# Shaping a nanobody against ZapA

A lone tryptophan stands in a loop between helices of ZapA, a cell division protein from Tellurirhabdus. That loop and the helical surface beside it form the site for a nanobody of 112 residues.

Target sequence: MGEPLSITIRIAGREYPVRVPAEEEFYLREAARIVNERMKIHRENGWHEDHSILSLVALESVVARLKGEDYANELQKMVAERLTRVDRLVSPVLPH

Starting nanobody: EVQLVESGGGLVQAGGSLRLSCVASGITSALTMYAWYRQPPGNERDWVATIFLEITKYADSVKGRFTVSRDNAKNTLYLQMNSLEPEDTATYYCWDGYNSIWGQGTLVTVSS

Predicted complex (target, then binder):
């Protein structure tokens, strides 16, 4: 378990000094980059108020997380079903 | 894979009207931001109009003349262009702002 890193995250022109475990640094930096990118996209597409823009980015982000969770759950179900199907195909030829 | 195909471009006289279509193939989402951009000859691509969550936004230069709309049943984005001016001459592109995907473009020429 490594020592926490001290990093600075920039979001919407504000800097946030934080201490994070080394394994979290990539995700935190990537999340900040995506938020800033999505905010820029909204500004370029007719939104001007930061509160409205941040609300839309938050909505997008939470919906993406929920859909990602649903996809992961569906993949787990598909894998379980395939393993059961493989077991049924192999069982007649295996000693009991 | 999502693909966008624009159509409806052509030659029209100033003061005329034209309707562009953009058909999205693939999975649609209510969170997809669709936009129209245009690139005048020899110039950079400029934002024209956006539709996101049924909210529409327009560049000042087209406000009151252009209308963006979406038909979810047909997976189609429209741009109705009225009172066209020679300055509206450009290649018009459809853009999917969620997937960052561009269409091929459709040329609109407005003669004076």
């Amino acid at each position: 378990m490594g020592e926490p890193l001290s990093i600075t995250i920039r979001i919407a022109g504000r800097e946030y000094p934080v201490r994070v475990p080394a394994e979290e640094e990539f995700y935190l930096r990537e999340a900040a980059r995506i938020v800033n990118e999505r905010m820029k996209i909204h500004r370029e597409n007719g939104w001007h108020e930061d509160h409205s823009i941040l609300s839309l980015v938050a909505l997008e982000s939470v919906v993406a997380r929920l859909k990602g969770e649903d996809y992961a759950n569906e993949l787990q179900k598909m894998v379980a079903e395939r393993l059961t199907r493989v077991d049924r195909l192999v069982s007649p030829v295996l000693p009991h | 894979e999502v693909q966008l195909v624009e159509s409806g471009g052509g030659l029209v006289q100033a003061g005329g009207s034209l309707r562009l279509s953009c058909v999205a193939s693939g999975i649609t989402s209510a969170l997809t931001m669709y936009a129209w951009y245009r690139q005048p000859p020899g110039n950079e691509r400029d934002w024209v109009a956006t539709i996101f969550l049924e909210i529409t936004k327009y560049a000042d230069s087209v406000k009151g003349r252009f209308t963006v709309s979406r038909d979810n049943a047909k997976n189609t984005l429209y741009l109705q262009m009225n009172s066209l001016e020679p300055e509206d001459t450009a290649t018009y592109y459809c853009w999917d702002g969620y997937n960052s995907i561009w269409g091929q473009g459709t040329l609109v020429t407005v003669s004076s």

All structures and effects on binding are computed rather than measured, and may be mistaken. Numbering runs sequentially along each chain, without an antibody scheme. Each step is compared with the parent, the best design up to that point, and every change is in the binder.

At the start, target Asn45 makes hydrogen bonds with the binder's Tyr37, Trp47 and Thr50. The target's own tryptophan, also numbered 47, meets Phe52, Ile55 and Lys57 of the second binding loop, CDR2. From CDR1, Leu31 rests on target Val63, and Met33 on target His42 and Asn45. From CDR3, Trp95 covers target Ile41, while the Gly97 backbone hydrogen-bonds to target Arg38.

## Around the target's Asn45 and Trp47

Step 1 puts glutamine in place of both Ser29 and Thr50, and the design underperforms the parent in silico. Ser29 only grazes target Lys67, but Thr50 lies against target Asn45 and hydrogen-bonds to it. The variant has no dependable pose. A longer side chain may fit poorly beside Asn45, though the changes cannot be separated.

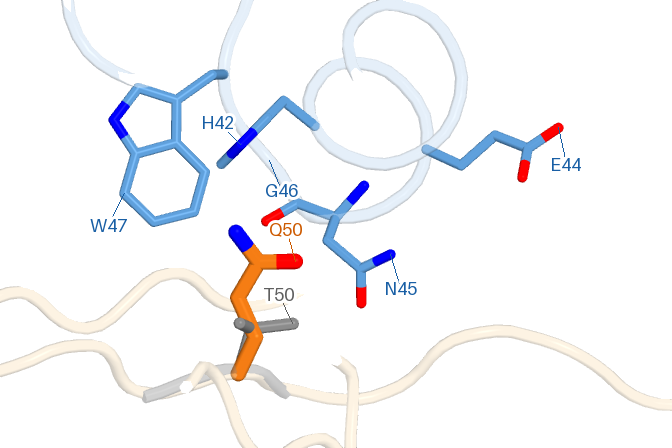
Glutamine in place of Thr50 is laid onto the parent's pose near target Asn45 and Trp47, with the old side chain gray, the new one orange and target residues blue. Each close-up shows one of several predicted models, with close polar atoms joined by dashes; some don't hold up in repeat predictions, and the text doesn't count them.

With alanine in place of Met33 and leucine in place of Phe52, step 2 underperforms in silico. Between them, the original residues cover target His42, Asn45, Trp47 and Leu56. Both replacements are smaller and plausibly leave that surface underfilled, but the new complex is too uncertain to show it.

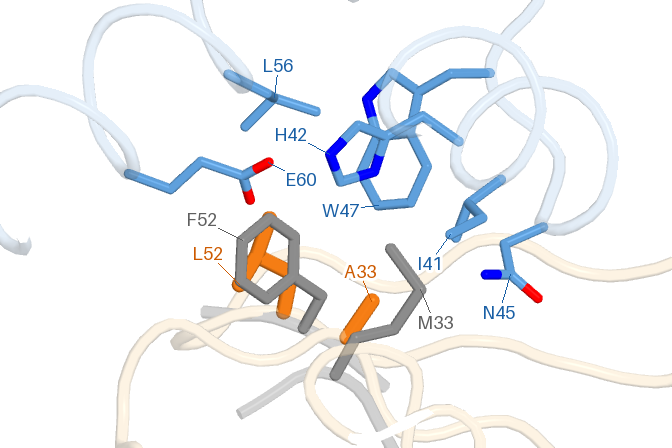
Leucine in place of Phe52 and alanine in place of Met33 appear with target His42, Asn45, Trp47 and Leu56.

Step 3 brings arginine in place of Ser29 and aspartate in place of Leu53. In silico, it underperforms. The parent's contacts here are faint: Ser29 with target Lys67, and Leu53 with target Leu56 and Leu59. No reliable arrangement emerges, perhaps because the changes set a positive charge near a lysine and a carboxylate near nonpolar surface.

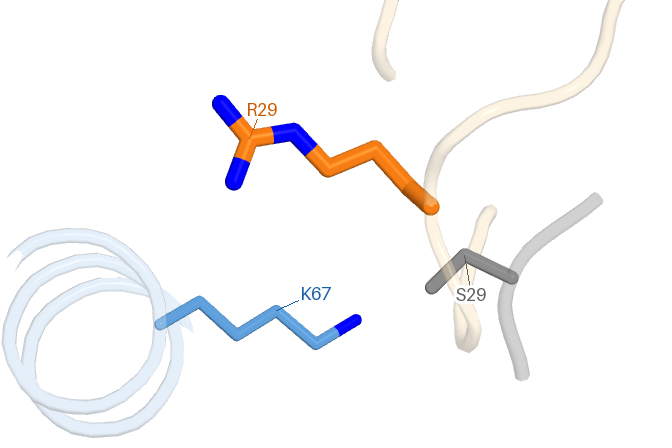
Arginine in place of Ser29 is overlaid on the parent's pose beside target Lys67.

Asparagine in place of Met33 and valine in place of Ile55 make up step 4, which underperforms in silico. Met33 reaches target His42 and Asn45, and Ile55 leans on target Trp47. The variant cannot be placed with confidence, so a loss of nonpolar reach from the shorter side chains remains an inference.

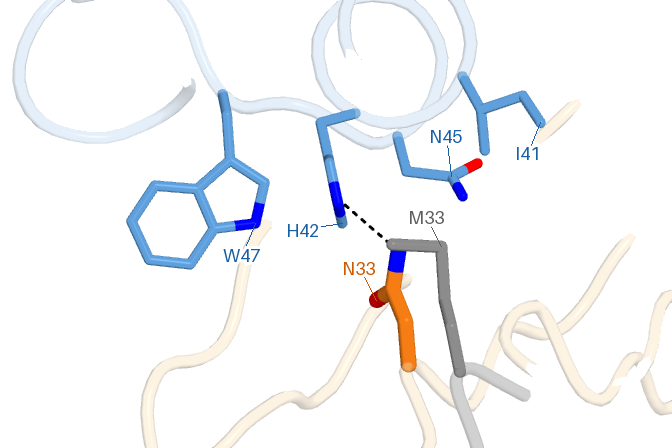
Asparagine in place of Met33 is shown among target Ile41, His42, Asn45 and Trp47.

Step 5 combines proline in place of Thr50 with tyrosine in place of Phe52, and the parent outperforms it in silico. Proline lacks the hydroxyl and backbone NH of Thr50, a hydrogen-bond partner of target Asn45. Tyrosine lengthens a side chain already against target His42, Trp47 and Leu56. Either could explain why the pose is unresolved.

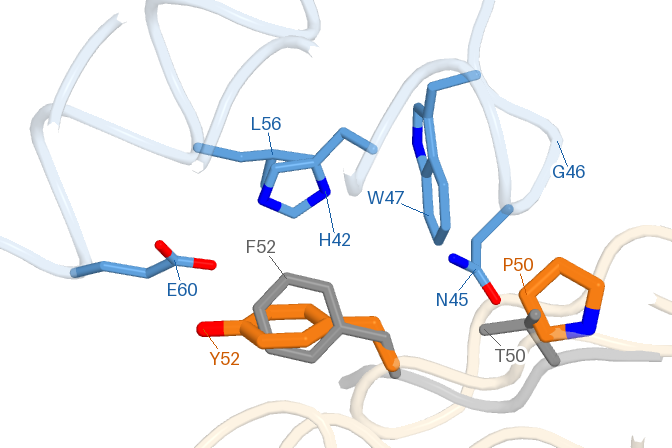
Tyrosine in place of Phe52 and proline in place of Thr50 are laid onto the parent's pose by target His42, Asn45 and Trp47.

In step 6, glycine in place of Phe52 and serine in place of Gly97 give a design that underperforms in silico. The ring facing target His42, Trp47 and Leu56 disappears, and a side chain appears where the backbone bonds to target Arg38. The new contacts are uncertain, but emptying position 52 is a plausible cost.

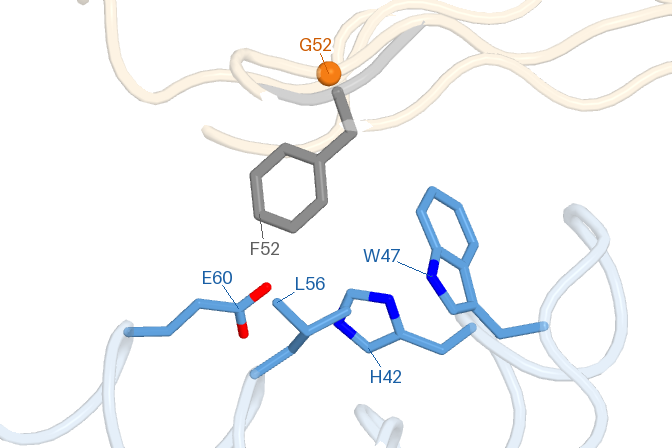
Glycine in place of Phe52 is superposed on the parent's pose with target His42, Trp47, Leu56 and Glu60.

Step 7, with glutamate in place of Ala35 and tyrosine in place of Lys57, underperforms in silico. Ala35 just brushes target Asn45, while Lys57 lies along target Gly46 and Trp47. No trustworthy pose results. There may be little room for a charge at 35, or a stiff ring may follow the loop less well than lysine.

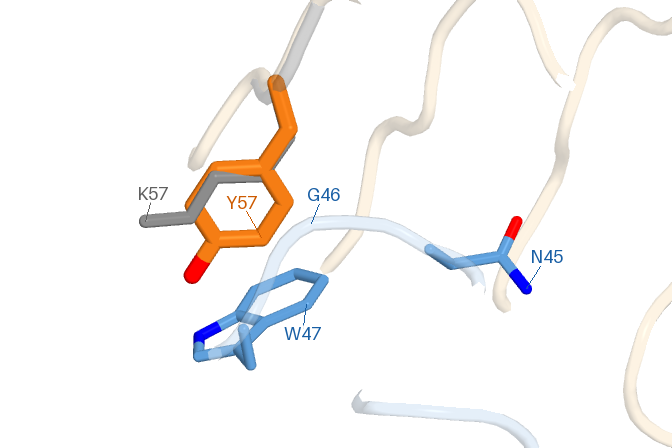
Tyrosine in place of Lys57 is set on the parent's pose next to target Asn45, Gly46 and Trp47.

## CDR3 and the helix bearing Arg38

Step 8 introduces serine in place of Tyr98 and lysine in place of Ser100, and the design outperforms the parent in silico. Tyr98 only skims target Arg38 and Ala64, and serine keeps a light touch on Arg38. Ser100 has no steady partner, whereas lysine forms a salt bridge with target Glu37 and lies against Ile41. A long chain with a positive tip suits this pairing of nonpolar and acidic residues and probably explains the gain, although it is not tested alone. Both changes carry forward.

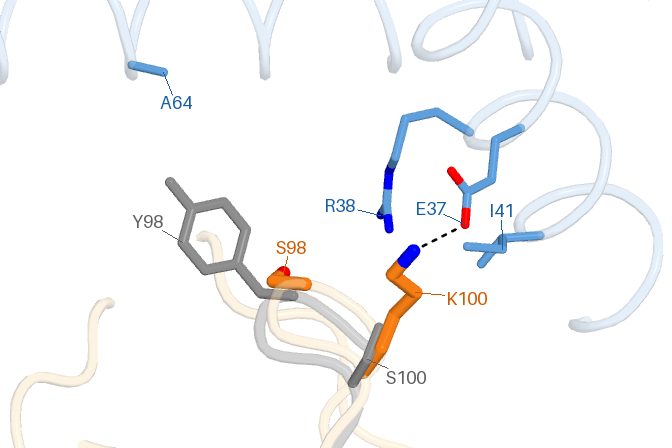
Lysine in place of Ser100 and serine in place of Tyr98 appear with target Glu37, Arg38, Ile41 and Ala64.

With alanine in place of both Leu53 and Gly97, step 9 underperforms in silico. Ala97 keeps the backbone bond to target Arg38, but Ala53 gives up the faint contact with target Leu56 and Leu59. Elsewhere, Met33 shifts from target Asn45 to Trp47, Thr50 loses its bond to Asn45, and Phe52 leaves target His42. Small changes at the edges seem to unsettle the centre.

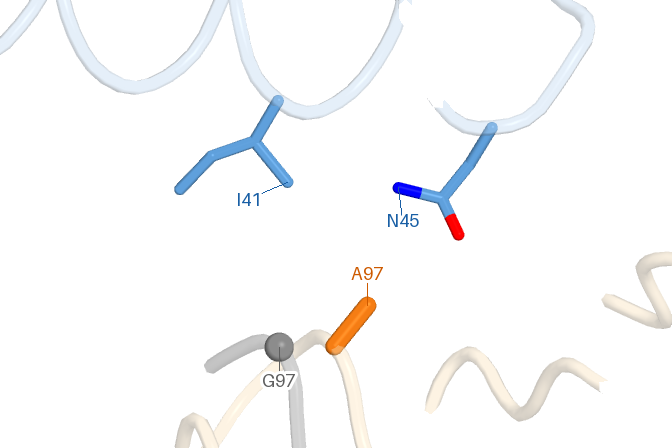
Alanine in place of Gly97 is shown near target Ile41 and Asn45.

Step 10 has leucine in place of Met33 and serine in place of Gly97. It roughly matches the parent in silico. Leucine holds target Asn45 but not His42, serine trades the backbone bond for glancing contact with target Arg38 and Ile41, and Thr50 loses its bond to Asn45. The contacts do not explain the even result. The parent is kept.

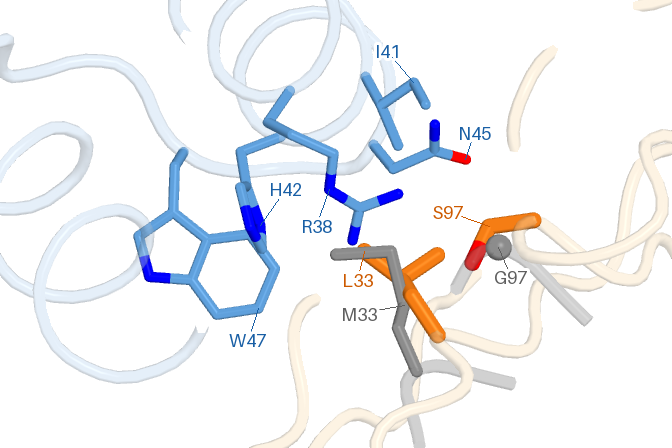
Leucine in place of Met33 and serine in place of Gly97 are drawn with target Arg38, Ile41, His42 and Asn45.

## The face spanning His42, Glu60 and Val63

Tyrosine in place of Ser29 and glutamine in place of Phe52 come together in step 11, which outperforms the parent in silico by a wide margin. Tyr29, like serine, scarcely reaches target Lys67. The parent's Phe52 sits against target His42, Trp47, Leu56 and Glu60, whereas glutamine hydrogen-bonds to His42 and Glu60. Binder Leu31 also gains contact with target Leu59 and Glu60.

An amide can both donate and accept hydrogen bonds, so it likely satisfies polar groups that the ring merely covers. A contribution from Tyr29 cannot be excluded. Both changes pass into the new parent.

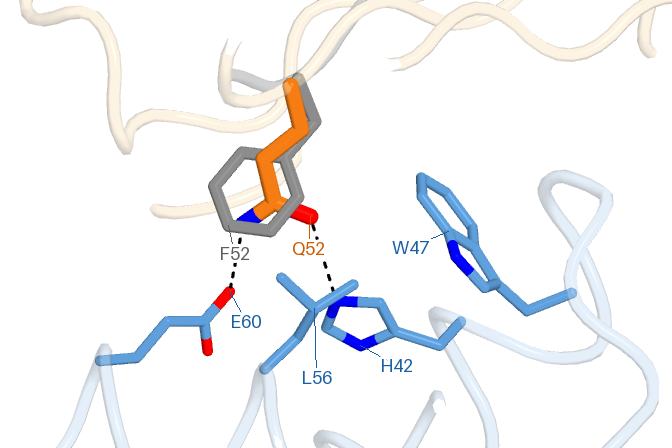
Glutamine in place of Phe52 is shown among target His42, Trp47, Leu56 and Glu60.

Step 12 puts arginine in place of Leu31 and lysine in place of Thr50, and it underperforms heavily in silico. Leu31 now nestles against target Leu59, Glu60 and Val63. Thr50 bonds to the backbone of target Asn45 and also touches target Trp47. Long, charged side chains may suit neither spot, and the variant finds no convincing pose.

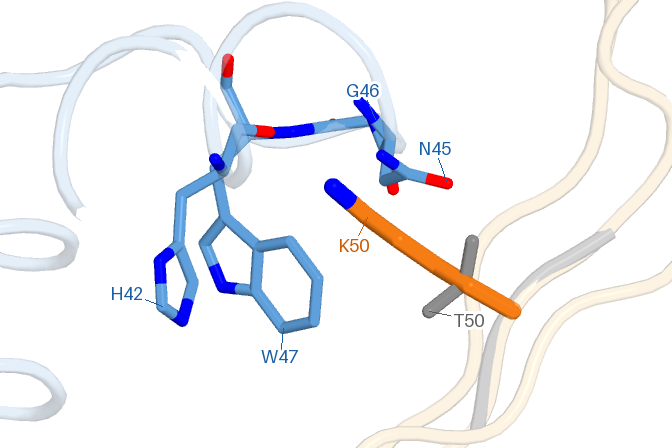
Lysine in place of Thr50 is laid onto the parent's pose near target His42, Asn45 and Trp47.

Histidine in place of Ile55 and serine in place of Trp95 form step 13. In silico, the design greatly underperforms. Histidine still meets target Trp47, but serine loses the tryptophan's contact with target Ile41. Lys100's salt bridge and Thr50's contact with target Trp47 also go, although Gln52 gains target Leu56. Removing the large ring looks like the costlier change.

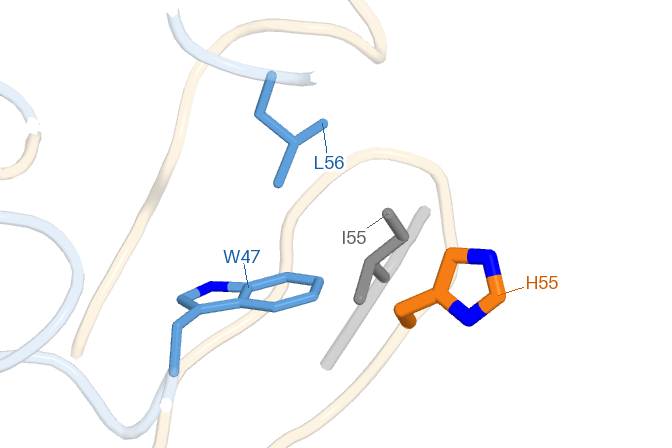
Histidine in place of Ile55 appears beside target Trp47 and Leu56.

With glutamine in place of both Met33 and Lys100, step 14 underperforms by a large margin in silico. Met33 spans target Ile41, His42 and Asn45, whereas Gln33 hydrogen-bonds to His42. Gln52 loses its own bond to that histidine, suggesting competition, and Thr50 parts from target Trp47. Gln100 touches target Ile41 and bonds to Glu37, but without a charge. The new hydrogen bonds apparently do not repay the lost packing and salt bridge.

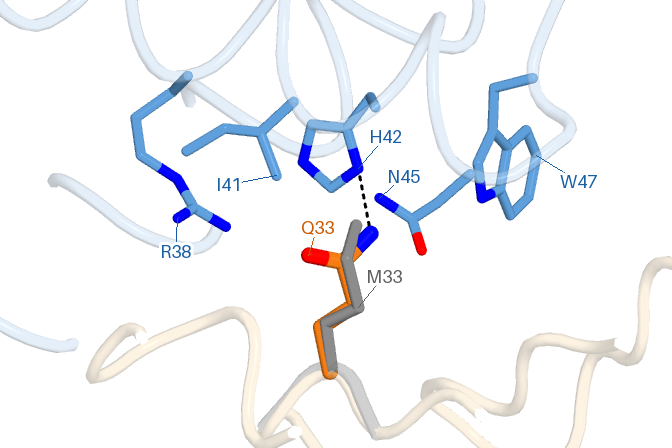
Glutamine in place of Met33 is drawn with target Ile41, His42 and Asn45.

Step 15 pairs phenylalanine in place of Leu31 with aspartate in place of Ser98, and the parent far outperforms it in silico. Leu31 fits against target Leu59, Glu60 and Val63, while Ser98 only brushes target Arg38. Aspartate could in principle attract that arginine, so crowding by the ring is one guess, but the pose is too doubtful to tell.

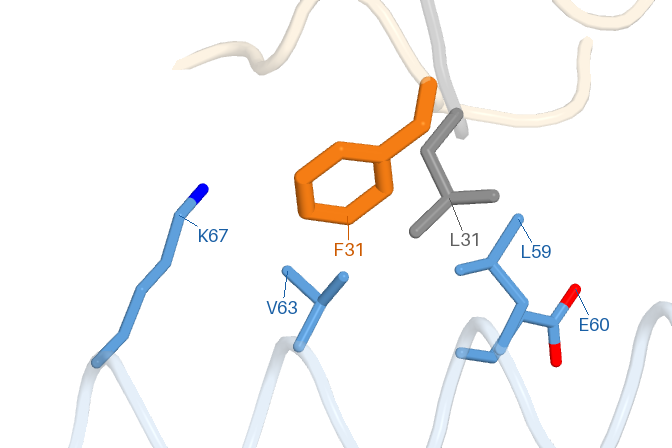
Phenylalanine in place of Leu31 is overlaid on the parent's pose by target Leu59, Glu60 and Val63.

In step 16, tryptophan in place of Leu31 joins serine in place of Trp95, and the design underperforms in silico. Trp31 retains target Leu59 and Val63 but not Glu60. Target Ile41 loses both Trp95 and Met33, Gln52 loses its Glu60 bond, and Thr50 leaves target Trp47. In return, Gln52 and Leu53 settle against target Leu56, and Leu53 against Leu59 as well. That may be why the drop is milder than in step 13, which also removes Trp95.

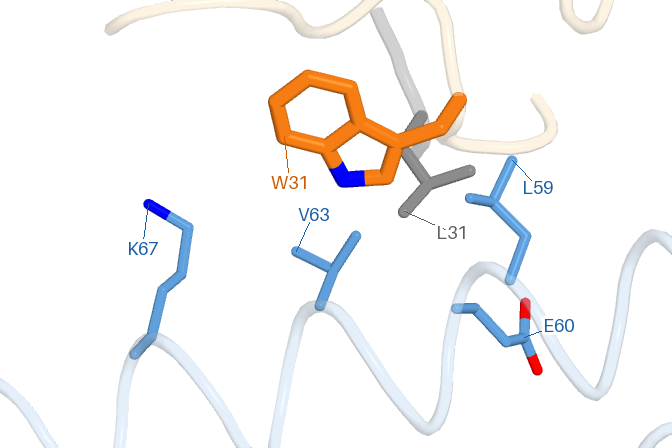
Tryptophan in place of Leu31 is shown with target Leu59, Glu60, Val63 and Lys67.

## CDR2 along the tryptophan loop

Step 17 brings tryptophan in place of Tyr29 and glutamine in place of Lys57. It underperforms sharply in silico. Tyr29 has only marginal contact with target Lys67, whereas Lys57 lines target Gly46 and Trp47. As in step 7, replacing Lys57 coincides with an undetermined pose, which hints that lysine matters here, though each case includes another change.

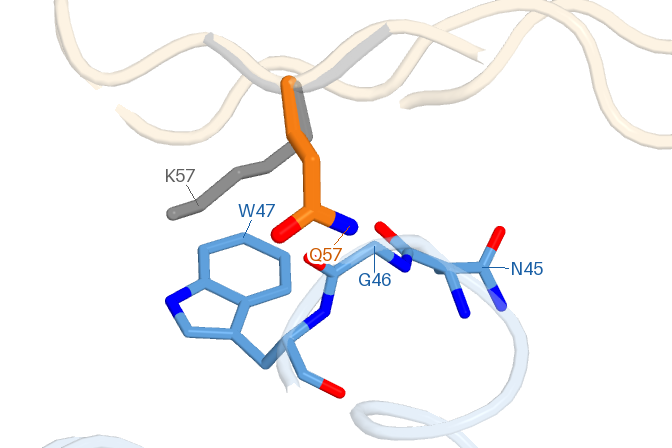
Glutamine in place of Lys57 is superposed on the parent's pose beside target Asn45, Gly46 and Trp47.

Glutamate in place of Gln52 and isoleucine in place of Leu53 give step 18, which underperforms in silico. Glu52 lies against target His42 and hydrogen-bonds to it and to target Trp47, but the former partner Glu60 is now a nearby like charge. Ile53 firms up contact with target Leu56, Tyr29 with Lys67, and Trp95 gains Asn45. Meanwhile, Leu31 loses target Glu60 and Thr50 loses target Trp47. Repulsion between the carboxylates may outweigh the added contacts.

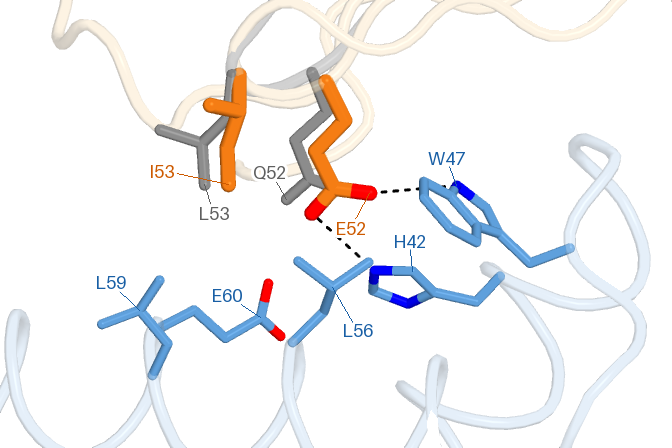
Glutamate in place of Gln52 and isoleucine in place of Leu53 appear with target His42, Trp47, Leu56 and Glu60.

Step 19, with threonine in place of Met33 and glutamine in place of Thr50, strongly underperforms in silico. The parent's residues together cover target Ile41, His42, Asn45 and Trp47, and no credible pose survives their replacement. The outcome echoes steps 1, 2 and 4, suggesting that position 33 needs reach and position 50 has little spare room.

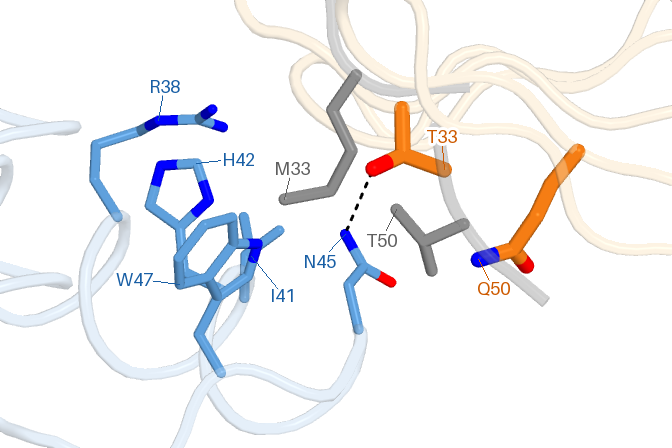
Threonine in place of Met33 and glutamine in place of Thr50 are drawn with target Ile41, His42, Asn45 and Trp47.

## The whole interface

The best design comes from step 11 and carries tyrosine in place of Ser29, glutamine in place of Phe52, serine in place of Tyr98 and lysine in place of Ser100. It far outperforms the starting nanobody in silico, and its interface is predicted with moderate confidence.

Final nanobody: EVQLVESGGGLVQAGGSLRLSCVASGITYALTMYAWYRQPPGNERDWVATIQLEITKYADSVKGRFTVSRDNAKNTLYLQMNSLEPEDTATYYCWDGSNKIWGQGTLVTVSS

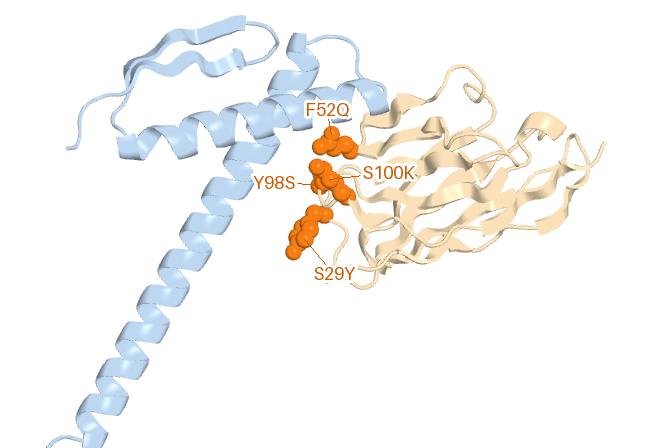
The final complex shows the target in pale blue and the binder in pale orange, with side chains that differ from the start as orange spheres.

Because the changes come in pairs, preferences at single positions are inferred. The predictions favor a neutral amide at binder position 52, bridging target His42 and Glu60, and a long, positive side chain at 100, facing target Glu37. Around these, they favor nonpolar packing: leucine at 31 against target Leu59 and Val63, tryptophan at 95 over target Ile41, and methionine at 33, where leucine also appears tolerable.

Along the target's Asn45, Gly46 and Trp47, the favored design keeps a compact Thr50, with Ile55 and Lys57 lining the loop. The binder's framework Tyr37 and Trp47 also meet Asn45 but are never varied. Positions 29 and 98 make only light contact, and the Gly97 backbone bond can be lost without an evident penalty.

The predictions disfavor an acid beside target Glu60, short or polar residues at 33, long residues or proline at 50, aromatic rings or arginine at 31, and a small residue at 95. They favor matching the target's polar groups while keeping its nonpolar patches covered.